Client: The target is a DUF4926 domain-containing protein from the Terrabacteria group: MMAVREKSTDRQGRPLTPGARVRVLAEQGNPEASVVRVLDDYEVVTVQFEKPTKVERMYKTSEVEVV

The starting nanobody, numbered sequentially along its chain, is: QVQLQESGGGLVQAGGSLRLSCAASERISNLGTVGWFRQGPGKEREFAAAILWNDDTTYYADSVKGRFTISRDNDKNTVYLQMNSLKPDDTAVYYCAASHVDLGPLAYIAEFYDYWGQGTQVTVSS

This is the structural model for those sequences.
Amino acid sequence: MMAVREKSTDRQGRPLTPGARVRVLAEQGNPEASVVRVLDDYEVVTVQFEKPTKVERMYKTSEVEVV
Amino acid sequence: QVQLQESGGGLVQAGGSLRLSCAASERISNLGTVGWFRQGPGKEREFAAAILWNDDTTYYADSVKGRFTISRDNDKNTVYLQMNSLKPDDTAVYYCAASHVDLGPLAYIAEFYDYWGQGTQVTVSS
Repeated sequence: MMAVREKSTDRQGRPLTPGARVRVLAEQGNPEASVVRVLDDYEVVTVQFEKPTKVERMYKTSEVEVV
Repeated sequence: QVQLQESGGGLVQAGGSLRLSCAASERISNLGTVGWFRQGPGKEREFAAAILWNDDTTYYADSVKGRFTISRDNDKNTVYLQMNSLKPDDTAVYYCAASHVDLGPLAYIAEFYDYWGQGTQVTVSS
């Protein structure tokens, strides 16, 4: 098997995948959001909040926690 | 595809001011981040300023803080860079860049920007 790149994990070491629900620790109130994309090479993740916004927001993987 | 067009560059004496404009082909509300980068003679491209769509939070490189102001006008679909107290070291090609993503505090990282303008030359003479 060829080497598999390490998958990005949240603050607690849990795997991050598109569609996962996360709590965003970098924002006041730790709002929940859904993971849209994971950029493993940069250790960042984009999320979309439930509010009516079209814009994904980028966070470091250490700034989120899988719910 | 977003197209970005910078304008407002030119020659100005030290201590002077210029305002750069960046017009976008799509509504600015579809962009999460708009930023300005610059590349001086013999230097690498460096971050200057960025503005986030969601709350108009702004970020500035230390070298321009207090002298440059980034802003936007949603009705004109344009982002501005007001440059005051210009110095010869500010001489550079200035590039507007955009991402559909709200980059937050990572807005200084050029690799996360998907769209780039062609640049406008700013020359500051002593």

Consultant: Every structure here, and every gain, loss or tie in binding, is computed rather than measured.

Client: If the binder carries D102→Y, does its predicted binding get stronger?

Consultant: No, it weakens. D102, in CDR3, makes backbone hydrogen bonds to the target's E56 and M58, and its side chain lies against R57 in a salt bridge. Tyrosine replaces that charge with bulk, and the variant has no reliable modelled pose.

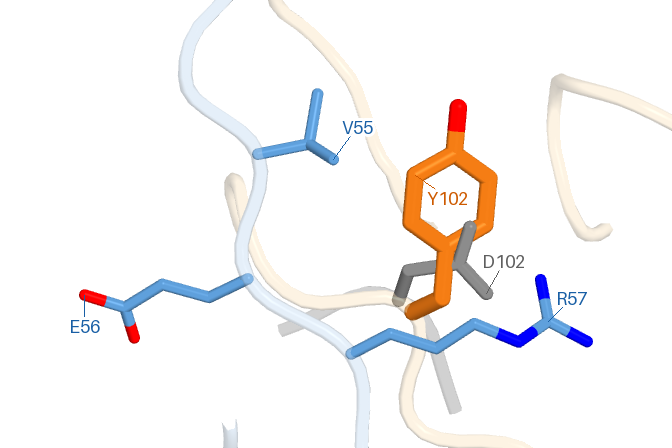
D102→Y beside target V55, E56 and R57, with the old side chain gray, the new one orange and target residues blue. Dashes in these pictures mark polar contacts in a single prediction; a bond that most other predictions lack is treated as absent in the text.

Client: Where does a variant with S29→D, D102→G and F112→Y stand against the baseline?

Consultant: Behind it in predicted binding. S29 in CDR1 only grazes target V55, D102 pairs with R57, and F112 in CDR3 rests on target Y42 and M58. The variant cannot be placed with confidence, and no single mutation can be blamed.

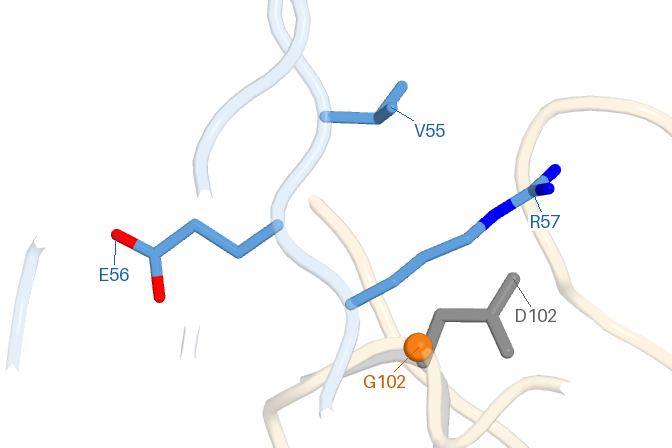
D102→G with target V55, E56 and R57.

Client: Is V101→T expected to increase affinity?

Consultant: No, a decrease is expected. V101 in CDR3 sits against the target's E56, R57 and M58. Threonine is similar in shape but swaps a methyl for a hydroxyl, and the pose becomes uncertain, suggesting that this spot prefers a nonpolar group.

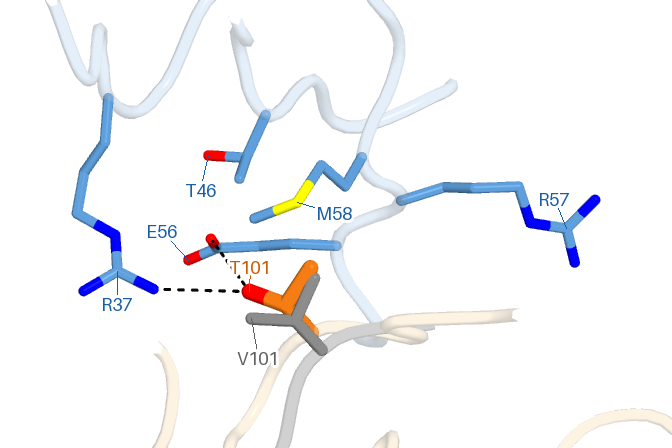
V101→T with target T46, E56, R57 and M58.

Client: I only have budget for variants that improve binding. Does F112→L qualify?

Consultant: It doesn't; predicted binding goes down. Leucine stays hydrophobic but lacks the flat ring that meets target Y42 and M58, and no dependable pose emerges.

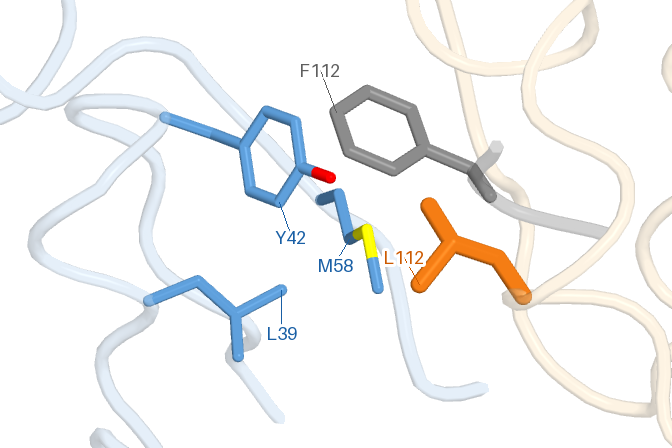
F112→L with target L39, Y42 and M58.

Client: With F112→A, would binding get stronger?

Consultant: Yes, much stronger by prediction, and this becomes the baseline. Alanine keeps the contact with target M58 but gives up Y42, and the binder shifts. Within CDR3, V101 now reaches target T46, L106 reaches Y59, and I109 takes up Y42. A small side chain probably lets the loop settle in a way that phenylalanine and leucine obstruct.

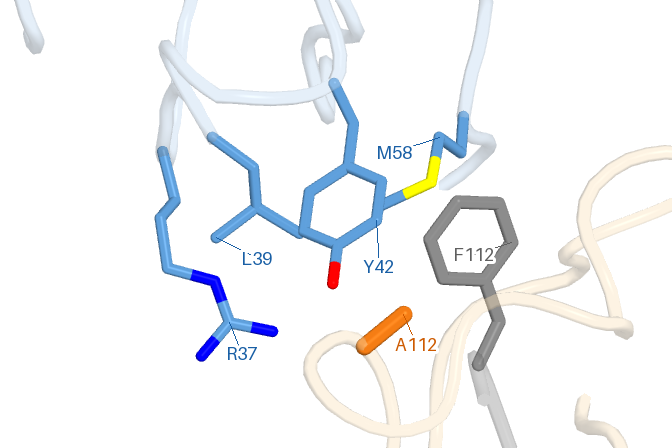
F112→A with target R37, L39, Y42 and M58.

Client: How does I109→Y compare with that baseline?

Consultant: It is predicted to fall far behind. I109 nestles against the target's Y42 and V44, whereas the tyrosine variant finds no convincing pose. The ring may be too large for that space.

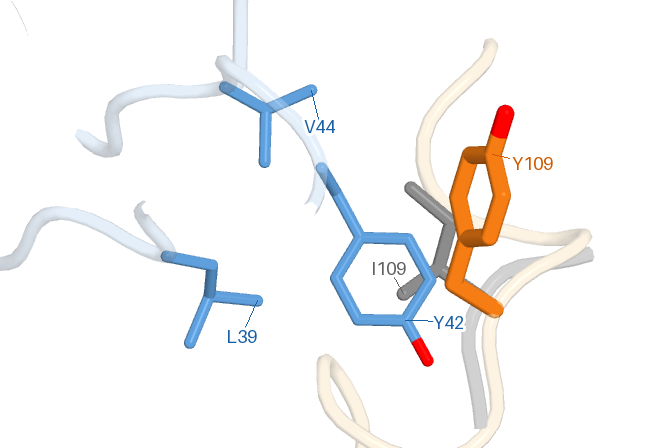
I109→Y laid onto the earlier design's pose, with target L39, Y42 and V44.

Client: Should I expect higher affinity from L31→Q?

Consultant: No, little change is expected, so L31 stays. This CDR1 position touches target V55 as either leucine or glutamine, so the contact apparently does not need a hydrophobic side chain.

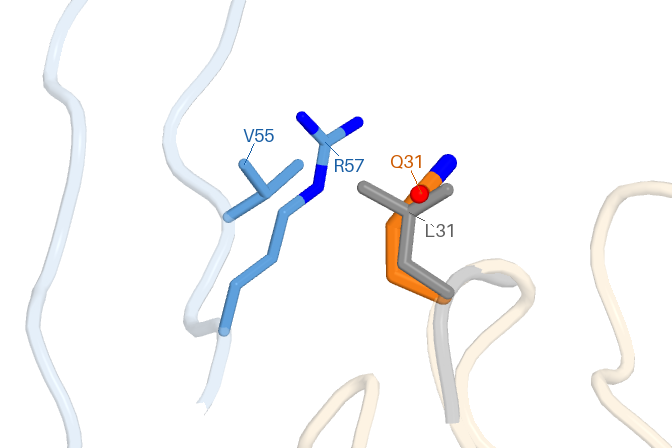
L31→Q with target V55 and R57.

Client: Does E111→A earn a place in my budget?

Consultant: It doesn't; predicted binding is flat, and E111 stays. This CDR3 glutamate lies against target Y42 and hydrogen-bonds to it. Alanine keeps the contact without the bond, which therefore seems to add little.

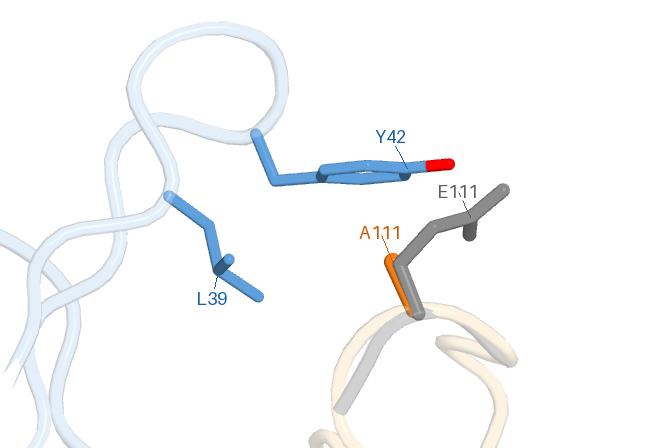
E111→A with target L39 and Y42.

Client: If the binder carries D102→E, L103→N and L106→W, does it bind more tightly?

Consultant: No, it is predicted to weaken. E102 preserves the backbone bonds and the salt bridge to target R57, and N103, like leucine, touches M58. W106 adds K60 to leucine's contacts with V44, M58 and Y59, but binder I109 loses V44. Tryptophan may crowd the loop, or the polar asparagine may suit methionine poorly; the effects cannot be separated.

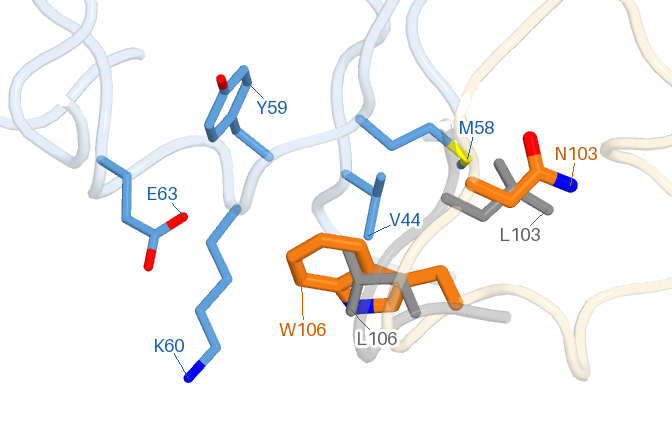
L106→W and L103→N with target V44, M58, Y59, K60 and E63.

Client: Where does V101→R stand?

Consultant: Far behind the baseline in predicted binding, with no reliable pose. Valine fits against the target's T46, E56 and R57. Arginine is much longer and would bring positive charge near R57. As with threonine, a nonpolar side chain seems preferred.

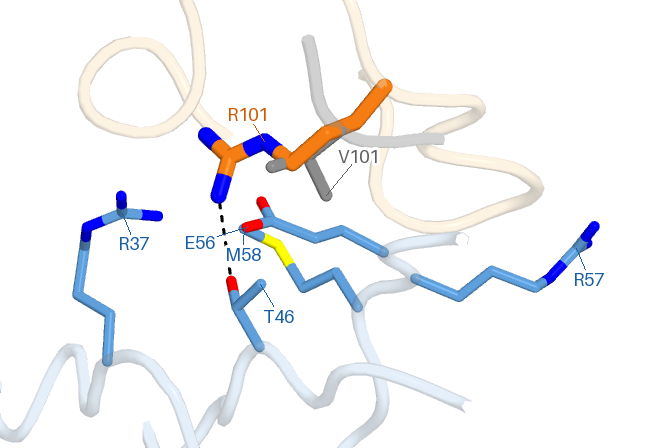
V101→R with target R37, T46, E56, R57 and M58.

Client: Is D102→A expected to raise affinity?

Consultant: No, a large decrease is expected. The backbone bonds to target E56 and M58 survive, but both the packing and the salt bridge with R57 disappear. In this baseline, the side chain's hold on R57 appears to matter greatly.

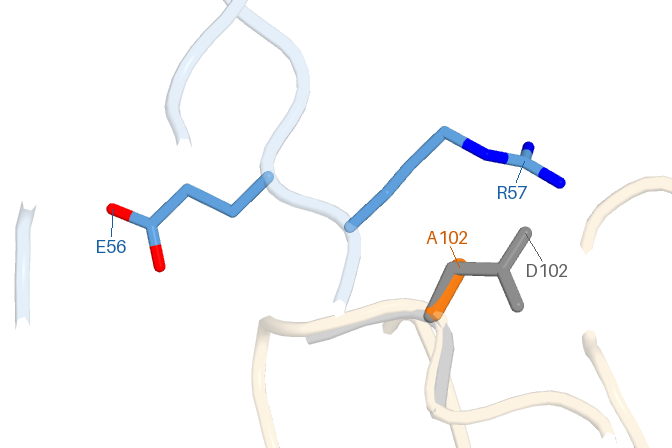
D102→A with target E56 and R57.

Client: Is I109→F worth paying for?

Consultant: No, predicted binding drops sharply. Isoleucine's fit against target Y42 and V44 gives way to an uncertain pose. Phenylalanine fares like tyrosine, pointing to the ring rather than the hydroxyl as the likely problem.

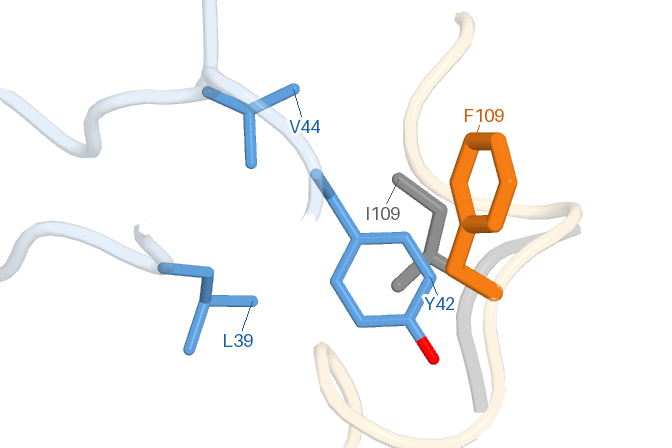
I109→F laid onto the earlier design's pose, with target L39, Y42 and V44.

Client: Would L106→Y strengthen binding?

Consultant: Yes, the prediction is stronger, and it joins A112 in the baseline. Tyrosine keeps leucine's contacts with target V44, M58 and Y59 and extends to K60, although binder A112 loses touch with M58. The ring plausibly covers more of this surface. Unlike the variant containing tryptophan, this one also keeps I109 against V44.

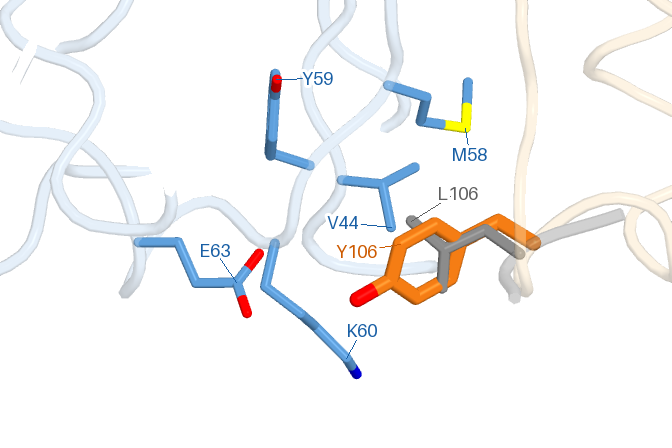
L106→Y with target V44, M58, Y59, K60 and E63.

Client: How does S99→N compare with the baseline now?

Consultant: It is predicted to trail. S99 in CDR3 has no consistent contact with the target, and asparagine only brushes R37. These contacts don't explain the loss.

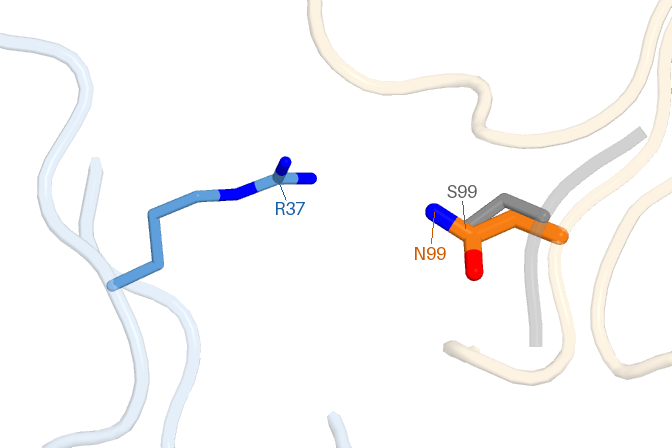
S99→N with target R37.

Client: Is an affinity increase expected from A112→Y?

Consultant: No, a large decrease is expected. In the current baseline, A112 hydrogen-bonds through its backbone to target R37. With tyrosine, no trustworthy pose remains, consistent with this position needing to be small.

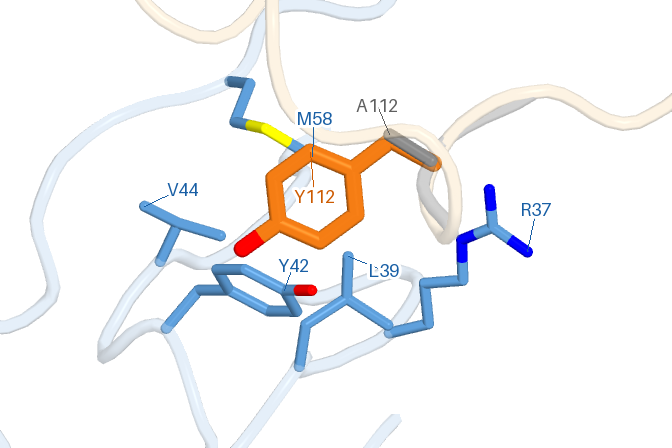
A112→Y laid onto the earlier design's pose, with target R37, L39, Y42, V44 and M58.

Client: Does the combination of N54→R, D55→G and L103→M qualify for my budget?

Consultant: It qualifies; predicted binding goes up, and all three enter the baseline. N54 and D55 in CDR2 have no lasting target contact, and neither does G55. R54, however, forms a salt bridge with target E27 and lies against R57 despite their like charges. M103 touches target M58, as leucine does. Binder D102 loses its salt bridge to R57, so that pairing is dispensable here. The new bridge may drive the gain, but no variant isolates it.

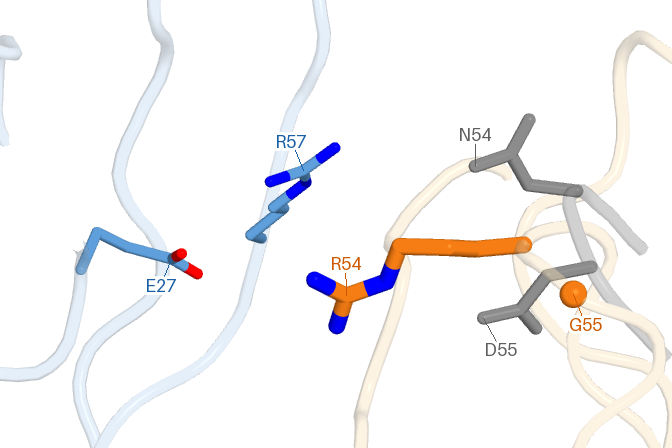
N54→R and D55→G with target E27 and R57, the old binder laid onto the new pose.

Client: If the binder carries V101→I, Y106→L and I109→R, is binding stronger?

Consultant: No, it is predicted to be much weaker, with no confident placement. The mutations enlarge the residue against target T46, E56 and R57, remove the ring that reaches K60, and put a charge where isoleucine meets Y42 and V44. Leucine at 106 is already the less favored choice, but each mutation's share is unknown.

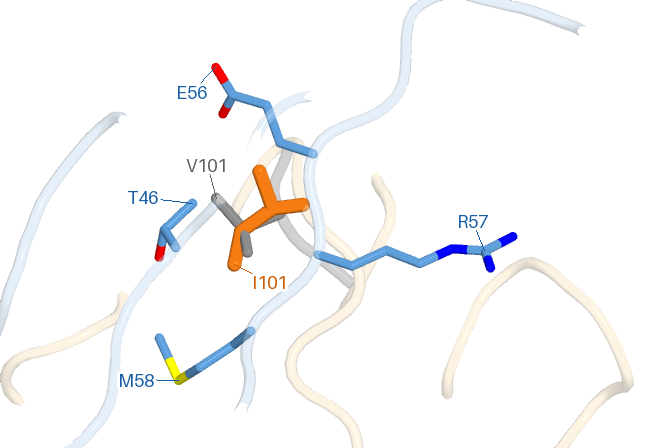
V101→I laid onto the earlier design's pose, with target T46, E56, R57 and M58.

Client: Where does D102→P stand against the baseline?

Consultant: Far behind in predicted binding. Proline still touches target R57, but the backbone bonds to E56 and M58 vanish, probably because it has no amide hydrogen and constrains the loop. Binder R54 also loses E27 and R57. New contacts from binder V101 to target M58, and from binder Y108 to target Y42, do not compensate.

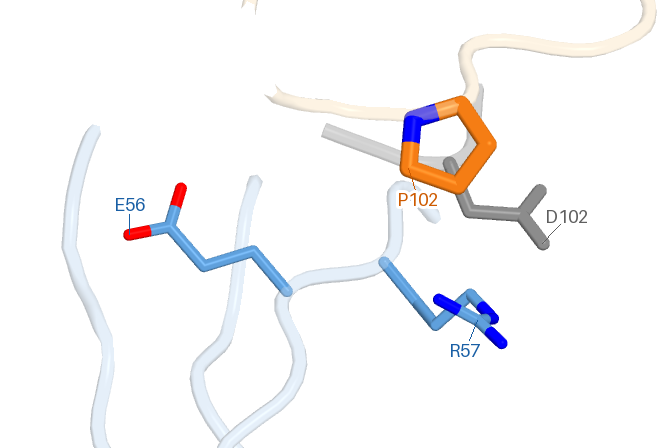
D102→P with target E56 and R57.

Client: Is I109→T expected to increase affinity?

Consultant: No, a decrease is expected. Threonine keeps the contact with target Y42 but loses V44. It is probably too short and polar for a site where aromatic rings seem too bulky.

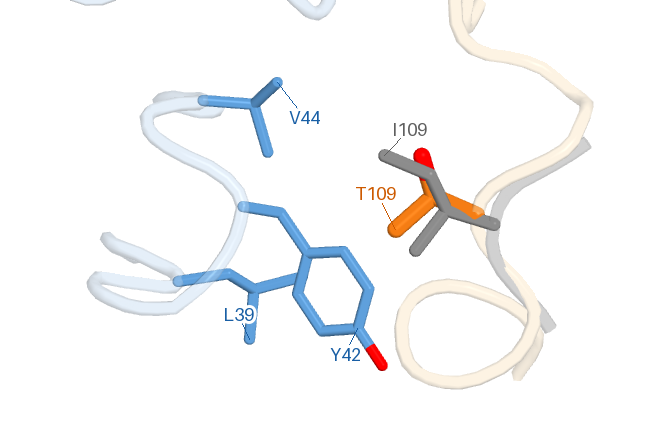
I109→T with target L39, Y42 and V44.

Client: Which design is best overall?

Consultant: The one carrying N54→R, D55→G, L103→M, L106→Y and F112→A. It has a confidently modelled interface and is predicted to bind far better than the starting nanobody: QVQLQESGGGLVQAGGSLRLSCAASERISNLGTVGWFRQGPGKEREFAAAILWRGDTTYYADSVKGRFTISRDNDKNTVYLQMNSLKPDDTAVYYCAASHVDMGPYAYIAEAYDYWGQGTQVTVSS

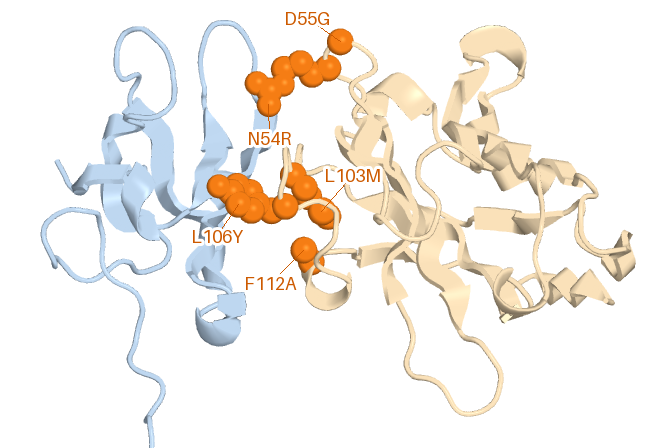
The final complex, with the target pale blue, the binder pale orange and side chains that differ from the start as orange spheres.

Client: What does this target want from a binder?

Consultant: The predictions favor a CDR3 that lies along the target's E56 to K60 stretch and covers Y42 and V44. On the binder, they favor compact, nonpolar valine at 101 against T46, E56 and R57, and aspartate at 102, touching R57 while its backbone bonds to E56 and M58. Methionine or leucine at 103 meets M58, tyrosine at 106 spans V44 and M58 to K60, and isoleucine at 109 fits Y42 and V44. Small alanine at 112 gives the largest predicted gain.

At the edges, binder R54 pairs with target E27 and binder D114 with target R37, though neither bridge is assessed alone. Binder positions 31 and 111 tolerate the mutations tried. The predictions argue against large side chains at 112, aromatic rings or threonine at 109, polar or charged residues at 101, asparagine at 99, and alanine, tyrosine or proline at 102.